# A nanobody against ribosome-binding factor A

An exposed patch that mixes greasy and charged side chains poses a chemical problem. A binder can gain by covering the hydrocarbon, but it also strips water from nearby polar groups, which then need new partners. The site here, on ribosome-binding factor A from a Saprospiraceae bacterium, was such a patch, built from helices and their adjoining loops. All structures were computed, and every change in binding described here was a prediction rather than a measurement.

The target sequence: MESIRQKQVAELIRRQFSMVLTAEGQYIYGNEGLVTVTDVKMSPDLGLAKIYLSVFNFLNKQEIILLMEGSSSKLKQALYSKIGKQLRIMPDLRYYLDDSLDEAQKMDQLFKKLHDEKQFGEE

The starting nanobody: EVQLVESGGGVVQPGGSLRLSCVASRIISSSRPMAWYRQTPGNQRDWLATILRFGLEVYADSVKGRFTVSRDNAKNTVYLQMNSLRPEDTALYYCRDTFRGYWGQGTLVTVSS

Predicted starting complex, target first:
């Protein structure tokens, strides 16, 4: 169960890291796709922020995670400039794909495809 | 409009080395991410390496330790140094301006067994 402080810091990071990606993301993964922050989970000691990313319209989603990890020192610096005075310590950042949204979209597309195939023609 | 021209491909024996070059037709800011990909027939293009601003380099696991990406801003050129080449490295190699999503035409690397 997350503490009130964990939830507060997670929400602060979610909002401010989203702004960091809006400003800096193009220099990491370019402008063709979309990378959005869907969730942030803090460790109990507030030393680690797990940042969950929805990655869309890229050739390889793992490429994006590796690019984020390679850029993490610079991304942490950019985040620190926005919120460093609001935190006792600046957490390490870890990046994860948010698979739940992609799985729901894949299942919706599969069901729609099967449904269309049973209805004698296309819309 | 930026045009990208890859060169340096050729035929090499397993265990050999090649250095690929990618020359841009216009000045490319050192802040712009530049990447290398490769493609075999019938497959999607595989990402290999990206050089980011401030000289940061990021590699796919399949080439880490064997390939090195670098940039020479004075020559408007990005390089891919490929060492310890294997037959499975045979592919058409592309550089990419990931900022705008432009691709070069590719340079063929053949590693003969």
């Amino acid at each position: 169960m997350e503490s009130i402080r964990q939830k507060q810091v997670a929400e602060l990071i979610r909002r401010q890291f989203s702004m960091v990606l809006t400003a800096e993301g193009q220099y990491i993964y370019g402008n063709e796709g979309l990378v959005t922050v869907t969730d942030v989970k803090m460790s109990p000691d507030l030393g680690l922020a797990k940042i969950y990313l929805s990655v869309f319209n890229f050739l390889n989603k793992q490429e994006i995670i590796l690019l984020m990890e390679g850029s993490s020192s610079k991304l942490k610096q950019a985040l620190y400039s926005k919120i460093g005075k609001q935190l006792r310590i600046m957490p390490d950042l870890r990046y994860y794909l948010d698979d739940s949204l992609d799985e729901a979209q894949k299942m919706d597309q599969l069901f729609k495809k099967l449904h269309d195939e049973k209805q004698f023609g296309e819309e | 409009e930026v045009q990208l021209v890859e060169s340096g491909g050729g035929v090499v024996q397993p265990g050999g080395s090649l250095r690929l070059s990618c020359v841009a037709s216009r000045i490319i800011s050192s802040s712009r991410p530049m990447a290398w990909y490769r493609q075999t027939p019938g497959n999607q293009r595989d990402w290999l390496a990206t050089i980011l601003r401030f000289g940061l380099e990021v590699y796919a696991d399949s080439v880490k330790g064997r390939f090195t990406v670098s940039r020479d801003n004075a020559k408007n050129t990005v390089y891919l140094q490929m060492n310890s080449l294997r037959p499975e490295d045979t592919a058409l190699y592309y550089c990419r301006d990931t900022f705008r999503g432009y691709w070069g035409q590719g340079t063929l690397v053949t590693v003969s067994s």

Residues are numbered sequentially along each chain, not by an antibody scheme. In the starting model, the binder's CDR1 lay against target Y27 and I28, and its CDR2 reached target E24, I28, L66, L67 and K74. CDR3 met target Q26 and E32, while the framework covered target L59, E63 and L66. Each trial mutated the incumbent, the best design up to that point.

## CDR1 and its neighboring loops

Trial 1 combined S31Y in CDR1 with T98E in CDR3, and the prediction was sharply reduced binding. Binder S31 had rested on target Y27, while binder T98 had only grazed target Y29, G30 and N31. The variant could not be placed confidently on the target. A glutamate near the target's acidic E32 and E63 may have been repelled, but the effects of the two mutations could not be separated.

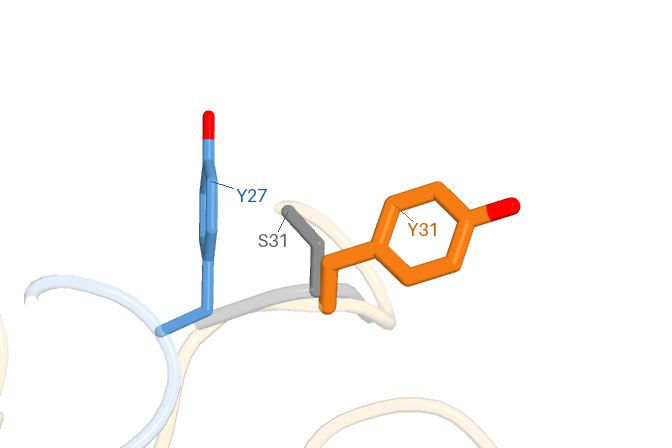
S31Y beside target Y27, overlaid on the incumbent's pose, with the old side chain gray, the new one orange and target residues blue. The close-ups each come from a single predicted structure, whose polar contacts are dashed; the text follows the consensus of the predictions, so the two can differ.

In trial 2, grafting T98I alone onto the incumbent greatly loosened its predicted grip. Again no reliable pose emerged. Isoleucine keeps threonine's branching but replaces its hydroxyl with hydrocarbon, which plausibly suited the polar surroundings of the target's Y29 to N31 stretch poorly.

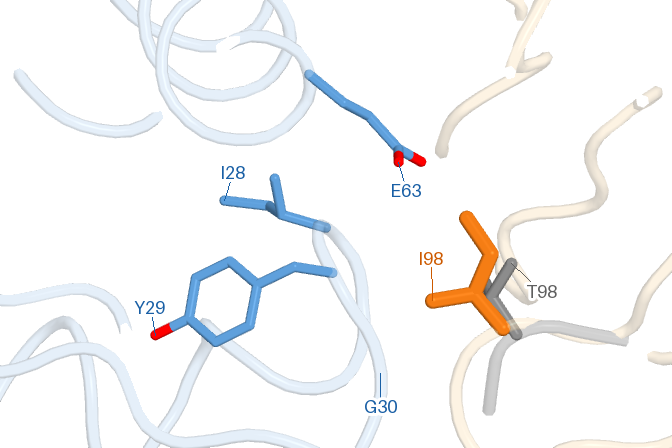
T98I overlaid on the incumbent's pose, near target I28, Y29, G30 and E63.

In trial 3, the predicted effect of P33D in CDR1 with T50N in CDR2 was strongly unfavorable. Binder P33 had lain against target Y27 and I28, and binder T50 against target L67. The model found no dependable arrangement for the variant. Both mutations put more polar groups against hydrophobic surface, so either could have been responsible.

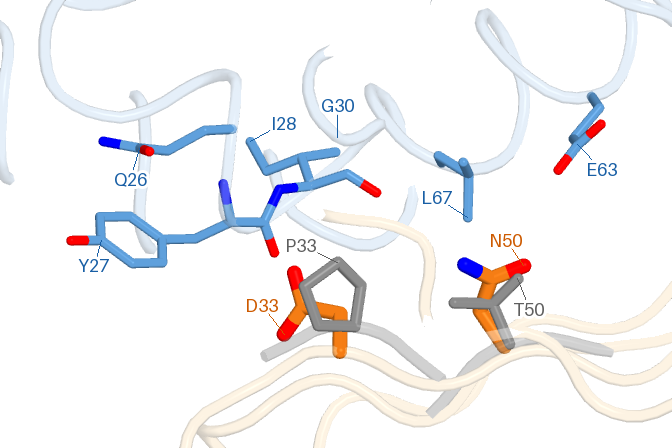
P33D and T50N overlaid on the incumbent's pose, with target Y27, I28, E63 and L67.

## CDR2 and the helical surface

Where L52T in CDR2 and R100S in CDR3 were made together, in trial 4, predicted affinity climbed. Binder L52 had packed against target I28, whereas the smaller threonine only brushed Y27, I28 and L67. Binder R100 had skimmed target E32, and the serine held no lasting contact.

Elsewhere, binder P33 shifted from target I28 toward Y29 and G30, and binder W47 reached target N60. The hydrogen bond from binder Y37 to target E63 disappeared, as did the salt bridge from binder R53 to target E24. Smaller side chains may have let the nanobody settle differently, though neither mutation could be credited alone. Both were carried forward in the new incumbent.

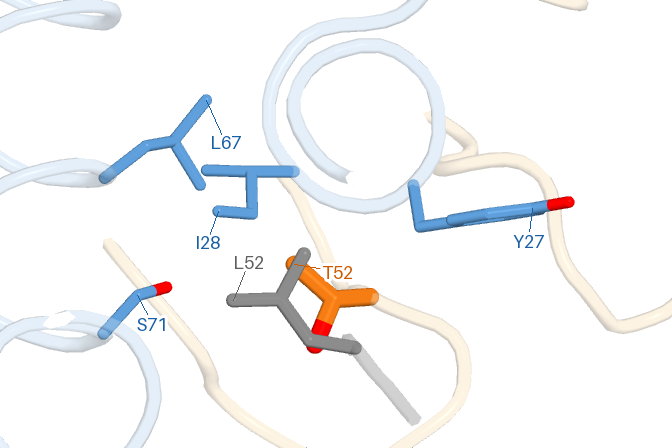
L52T with target Y27, I28, L67 and S71.

Trial 5 examined L56S in CDR2, and the prediction was much weaker binding. Binder L56 had covered target L67 and G70. Serine gave up that packing and hydrogen-bonded to the G70 backbone instead. Binder P33 and F54 also gained contact with target I28, and binder R53 formed a backbone hydrogen bond with target Y27. These additions apparently could not make up for losing a nonpolar side chain at 56.

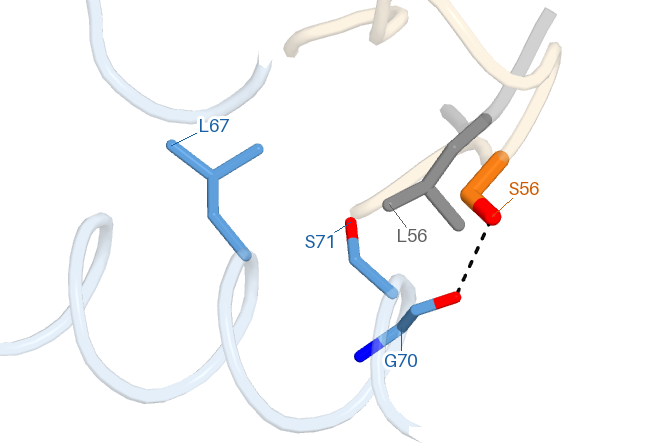
L56S with target L67, G70 and S71.

Putting L56W on the incumbent in trial 6 severely loosened its modelled grip. Leucine's contacts with target L67 and G70 gave way to an unresolved pose. A glycine in a helix lets a partner approach closely, and the indole ring was probably too bulky for so close a fit.

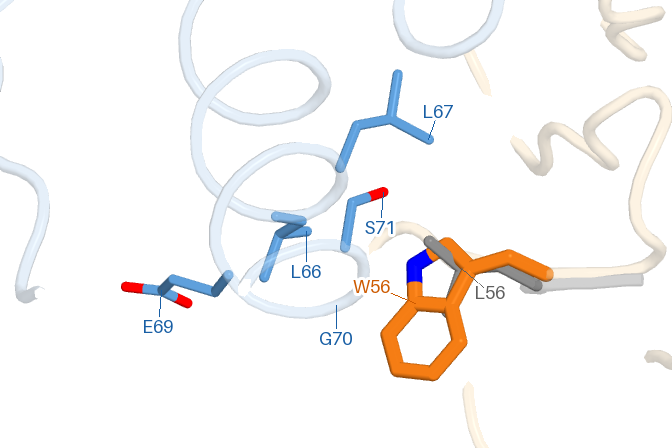
L56W overlaid on the incumbent's pose, beside target L66, L67, E69, G70 and S71.

For L56P, in trial 7, the computed effect on binding was unfavorable, though less so than for serine or tryptophan. Proline stayed on target G70 but left L67, and binder F99 gained contact with target Q26. A compact nonpolar residue seemed partly acceptable here, although proline's constrained backbone may have strained the loop.

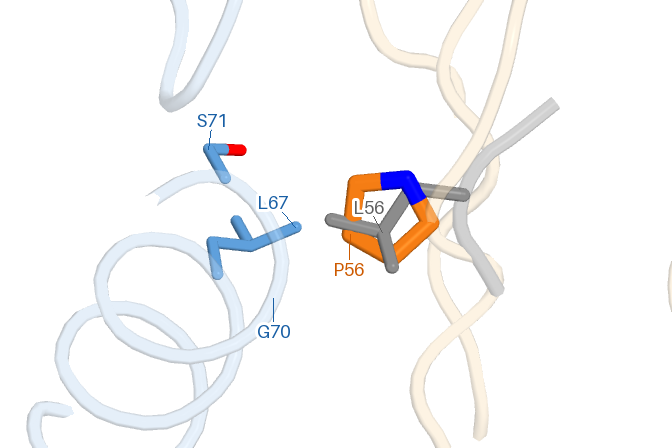
L56P with target L67, G70 and S71.

## The face around the target's Y27 and G30

With P33A in trial 8, predicted affinity slipped. The binder's proline had lain on target Y29 and G30, and alanine kept no stable contact. The ring probably supplied both a fitted surface and stiffness in CDR1.

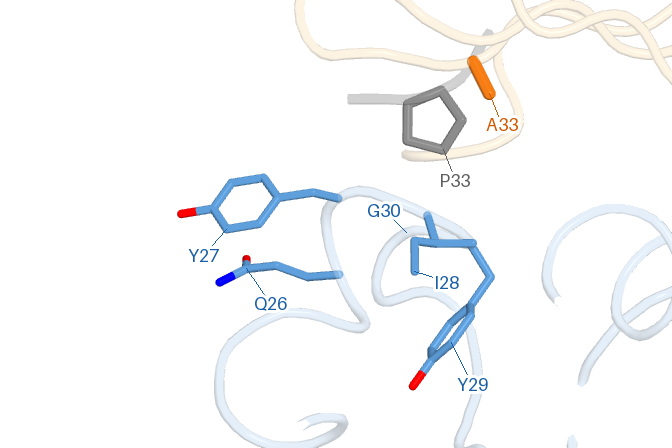
P33A with the target stretch from Q26 to G30.

Trial 9 tested S31F, and predicted binding was essentially unchanged. Binder S31 had touched target Y27, but phenylalanine found no persistent partner, so an aromatic neighbor did not guarantee stacking. The incumbent kept its serine. This tolerance of a ring suggested, without proving it, that T98E had been the greater liability in trial 1.

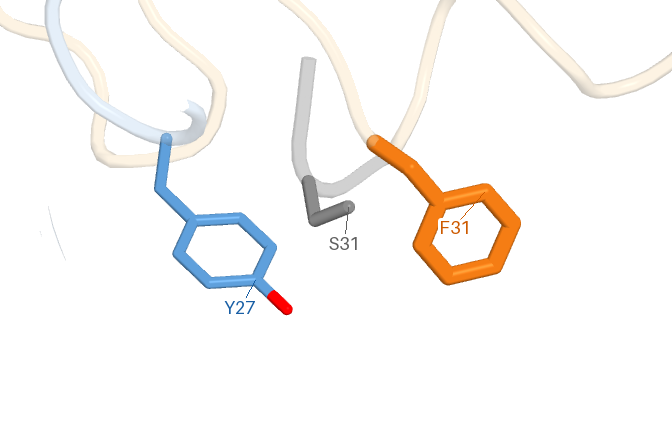
S31F beside target Y27.

Adding T98A in trial 10 loosened the predicted grip. Binder T98 had lightly touched target G30, N31 and E32, while alanine made a backbone-to-backbone hydrogen bond with N31. Binder F99 gained target Q26, but binder P33 lost target G30. Alanine, like isoleucine, offered no polar side chain to this polar loop, which may have outweighed the new bond.

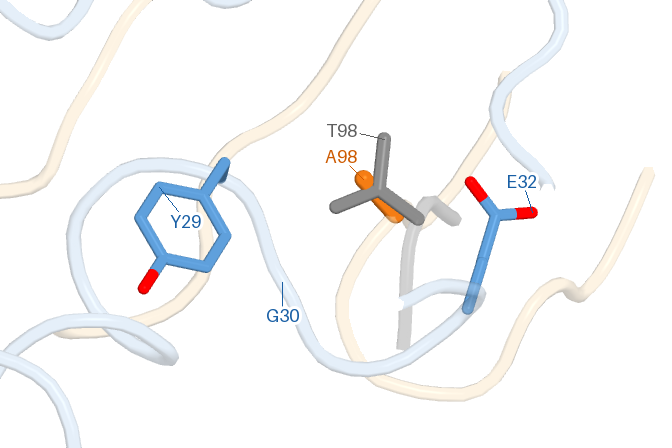
T98A with target Y29, G30 and E32.

In trial 11, Y59R in CDR2 with T98S had an unfavorable predicted effect. At binder position 59, arginine grazed target L66 just as tyrosine had. Serine at 98 brushed target Y29 and E63 as well as G30, N31 and E32, without engaging any firmly. Binder F99 gained target Q26, but binder P33 lost target Y29 and binder L56 lost target L67. The setback could not be assigned to either mutation.

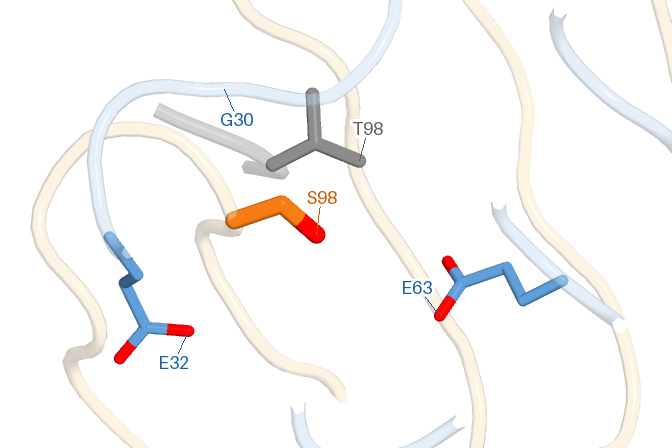
T98S with target G30, E32 and E63.

## CDR2 along the target's L66 to G70

When L56M was made in trial 12, predicted affinity fell steeply. Methionine touched target L67 and G70, as leucine had, so the contacts did not explain the result. Its longer, more flexible chain may have been costly to hold in place.

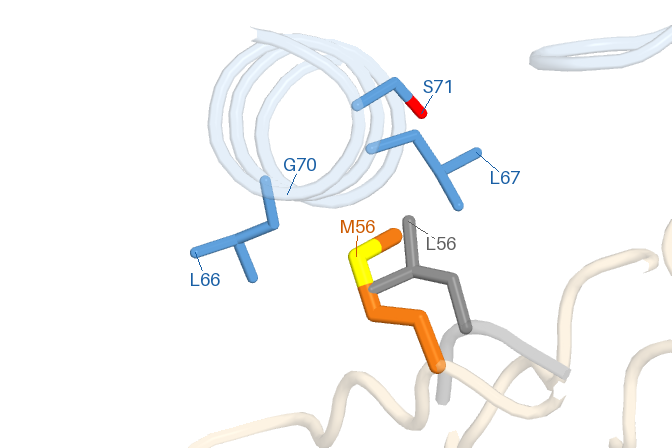
L56M with target L66, L67, G70 and S71.

Trial 13 introduced L56V, and the prediction was enhanced binding. Valine kept target G70 and let go of L67. Meanwhile binder P33 and T52 both gained packing on target I28, and binder F99 on target Q26. A short, branched, nonpolar side chain may have let the other loops sit closer, without serine's polarity or proline's backbone restriction. L56V joined the incumbent.

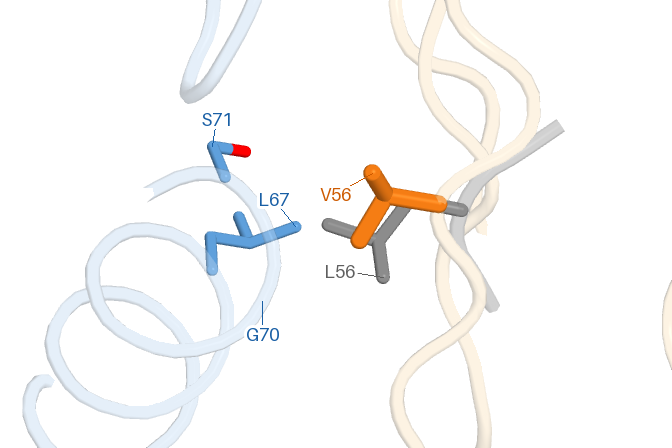
L56V with target L67, G70 and S71.

Introducing Y59M in trial 14 greatly weakened the modelled grip. Old and new side chains alike made only glancing contact with target L66, leaving the loss unexplained at the interface. The binder's tyrosine may have supported its own fold around CDR2, an inference also compatible with trial 11.

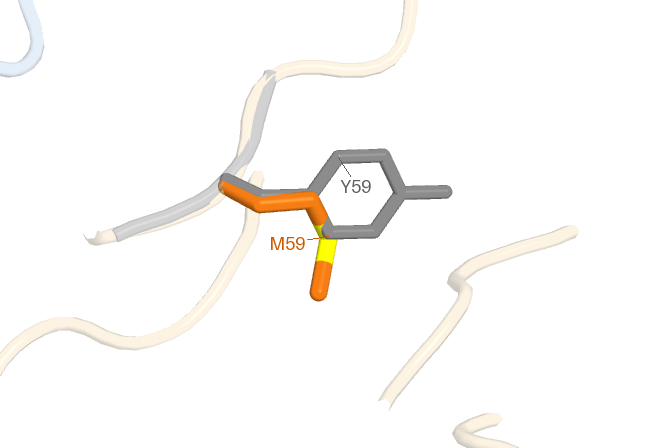
Y59M, with no target residue near enough to be drawn.

## CDR3 and the target's Q26 to E32 stretch

The predicted effect of T98R in trial 15 was favorable. By then binder T98 had a backbone hydrogen bond with target N31. Arginine retained it and added salt bridges with target E32 and E63. Binder S100 gained a backbone hydrogen bond to target N31, while binder R96 lost its packing on target L59. A long, positive side chain could apparently satisfy carboxylates that glutamate, isoleucine, alanine and serine could not. T98R was carried forward.

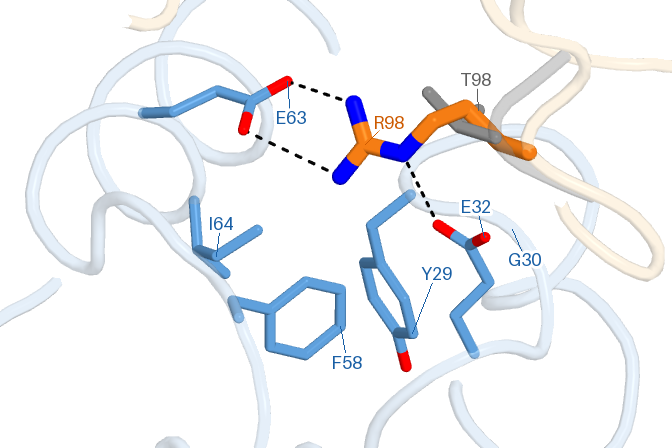
T98R among target Y29, G30, E32, F58, E63 and I64.

Where S31L and F99W were combined, in trial 16, predicted affinity was roughly preserved. Binder L31 lay on target Y27, as serine had. Binder W99 kept phenylalanine's contacts with target Q26, G30 and N31, reached Y27 and hydrogen-bonded to the Q26 backbone. However, binder S100 lost its bond to target N31. Gains and losses may have cancelled, and neither mutation was kept.

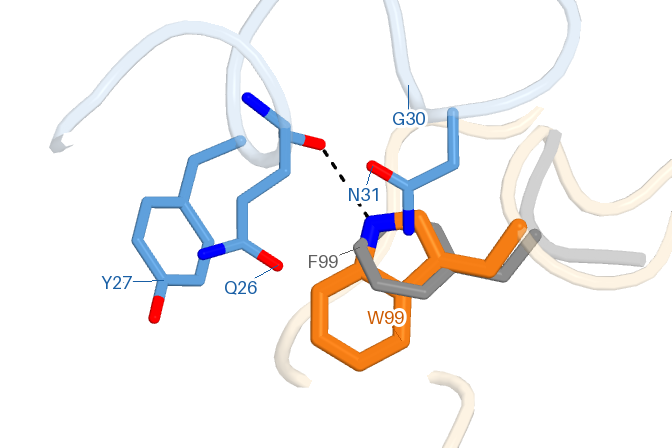
F99W with target Q26, Y27, G30 and N31.

## What the target asked of a binder

The best design was the incumbent from trial 15, carrying L52T, L56V, T98R and R100S. It was predicted to bind far better than the starting nanobody, with a confidently modelled interface.

Its sequence: EVQLVESGGGVVQPGGSLRLSCVASRIISSSRPMAWYRQTPGNQRDWLATITRFGVEVYADSVKGRFTVSRDNAKNTVYLQMNSLRPEDTALYYCRDRFSGYWGQGTLVTVSS

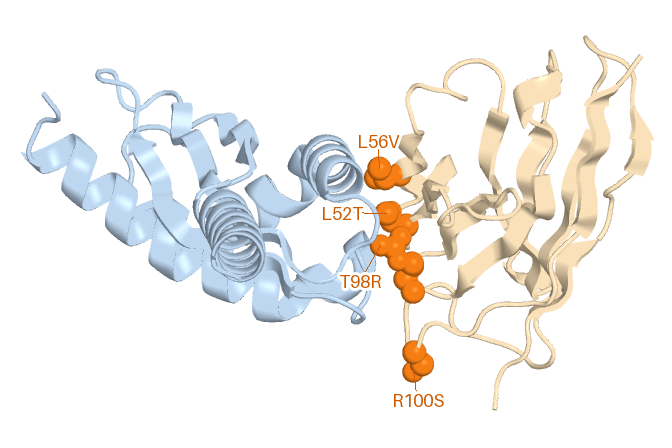
The whole final complex, with the target pale blue, the binder pale orange and side chains that differ from the start as orange spheres.

The predictions favored positive charge facing target E32 and E63, supplied by arginine at binder position 98, with binder R96 also pairing with E32. They favored proline at binder position 33 across target Y27 to G30, and a short, branched, nonpolar residue at 56 over target G70. The smaller T52 and S100 were favored as a pair. Binder position 99 accommodated either aromatic ring tried near target Q26, while extra bulk at 31 brought no evident benefit.

Around these positions, binder Y37, W47, T50, V58 and W103 covered the target's L59, E63, L66 and L67, and binder R53 and F54 met target Y27 and K74. These contacts were part of the modelled interface, although none was tested alone.

The predictions argued against nonpolar replacements at binder position 98, and probably acidic ones too. They also disfavored serine, proline, methionine or tryptophan at 56, loss of the ring at 33, and replacement of binder Y59 despite its marginal contact. An extra hydrogen bond was not enough on its own: the predictions favored side chains whose size and charge matched the surface they faced.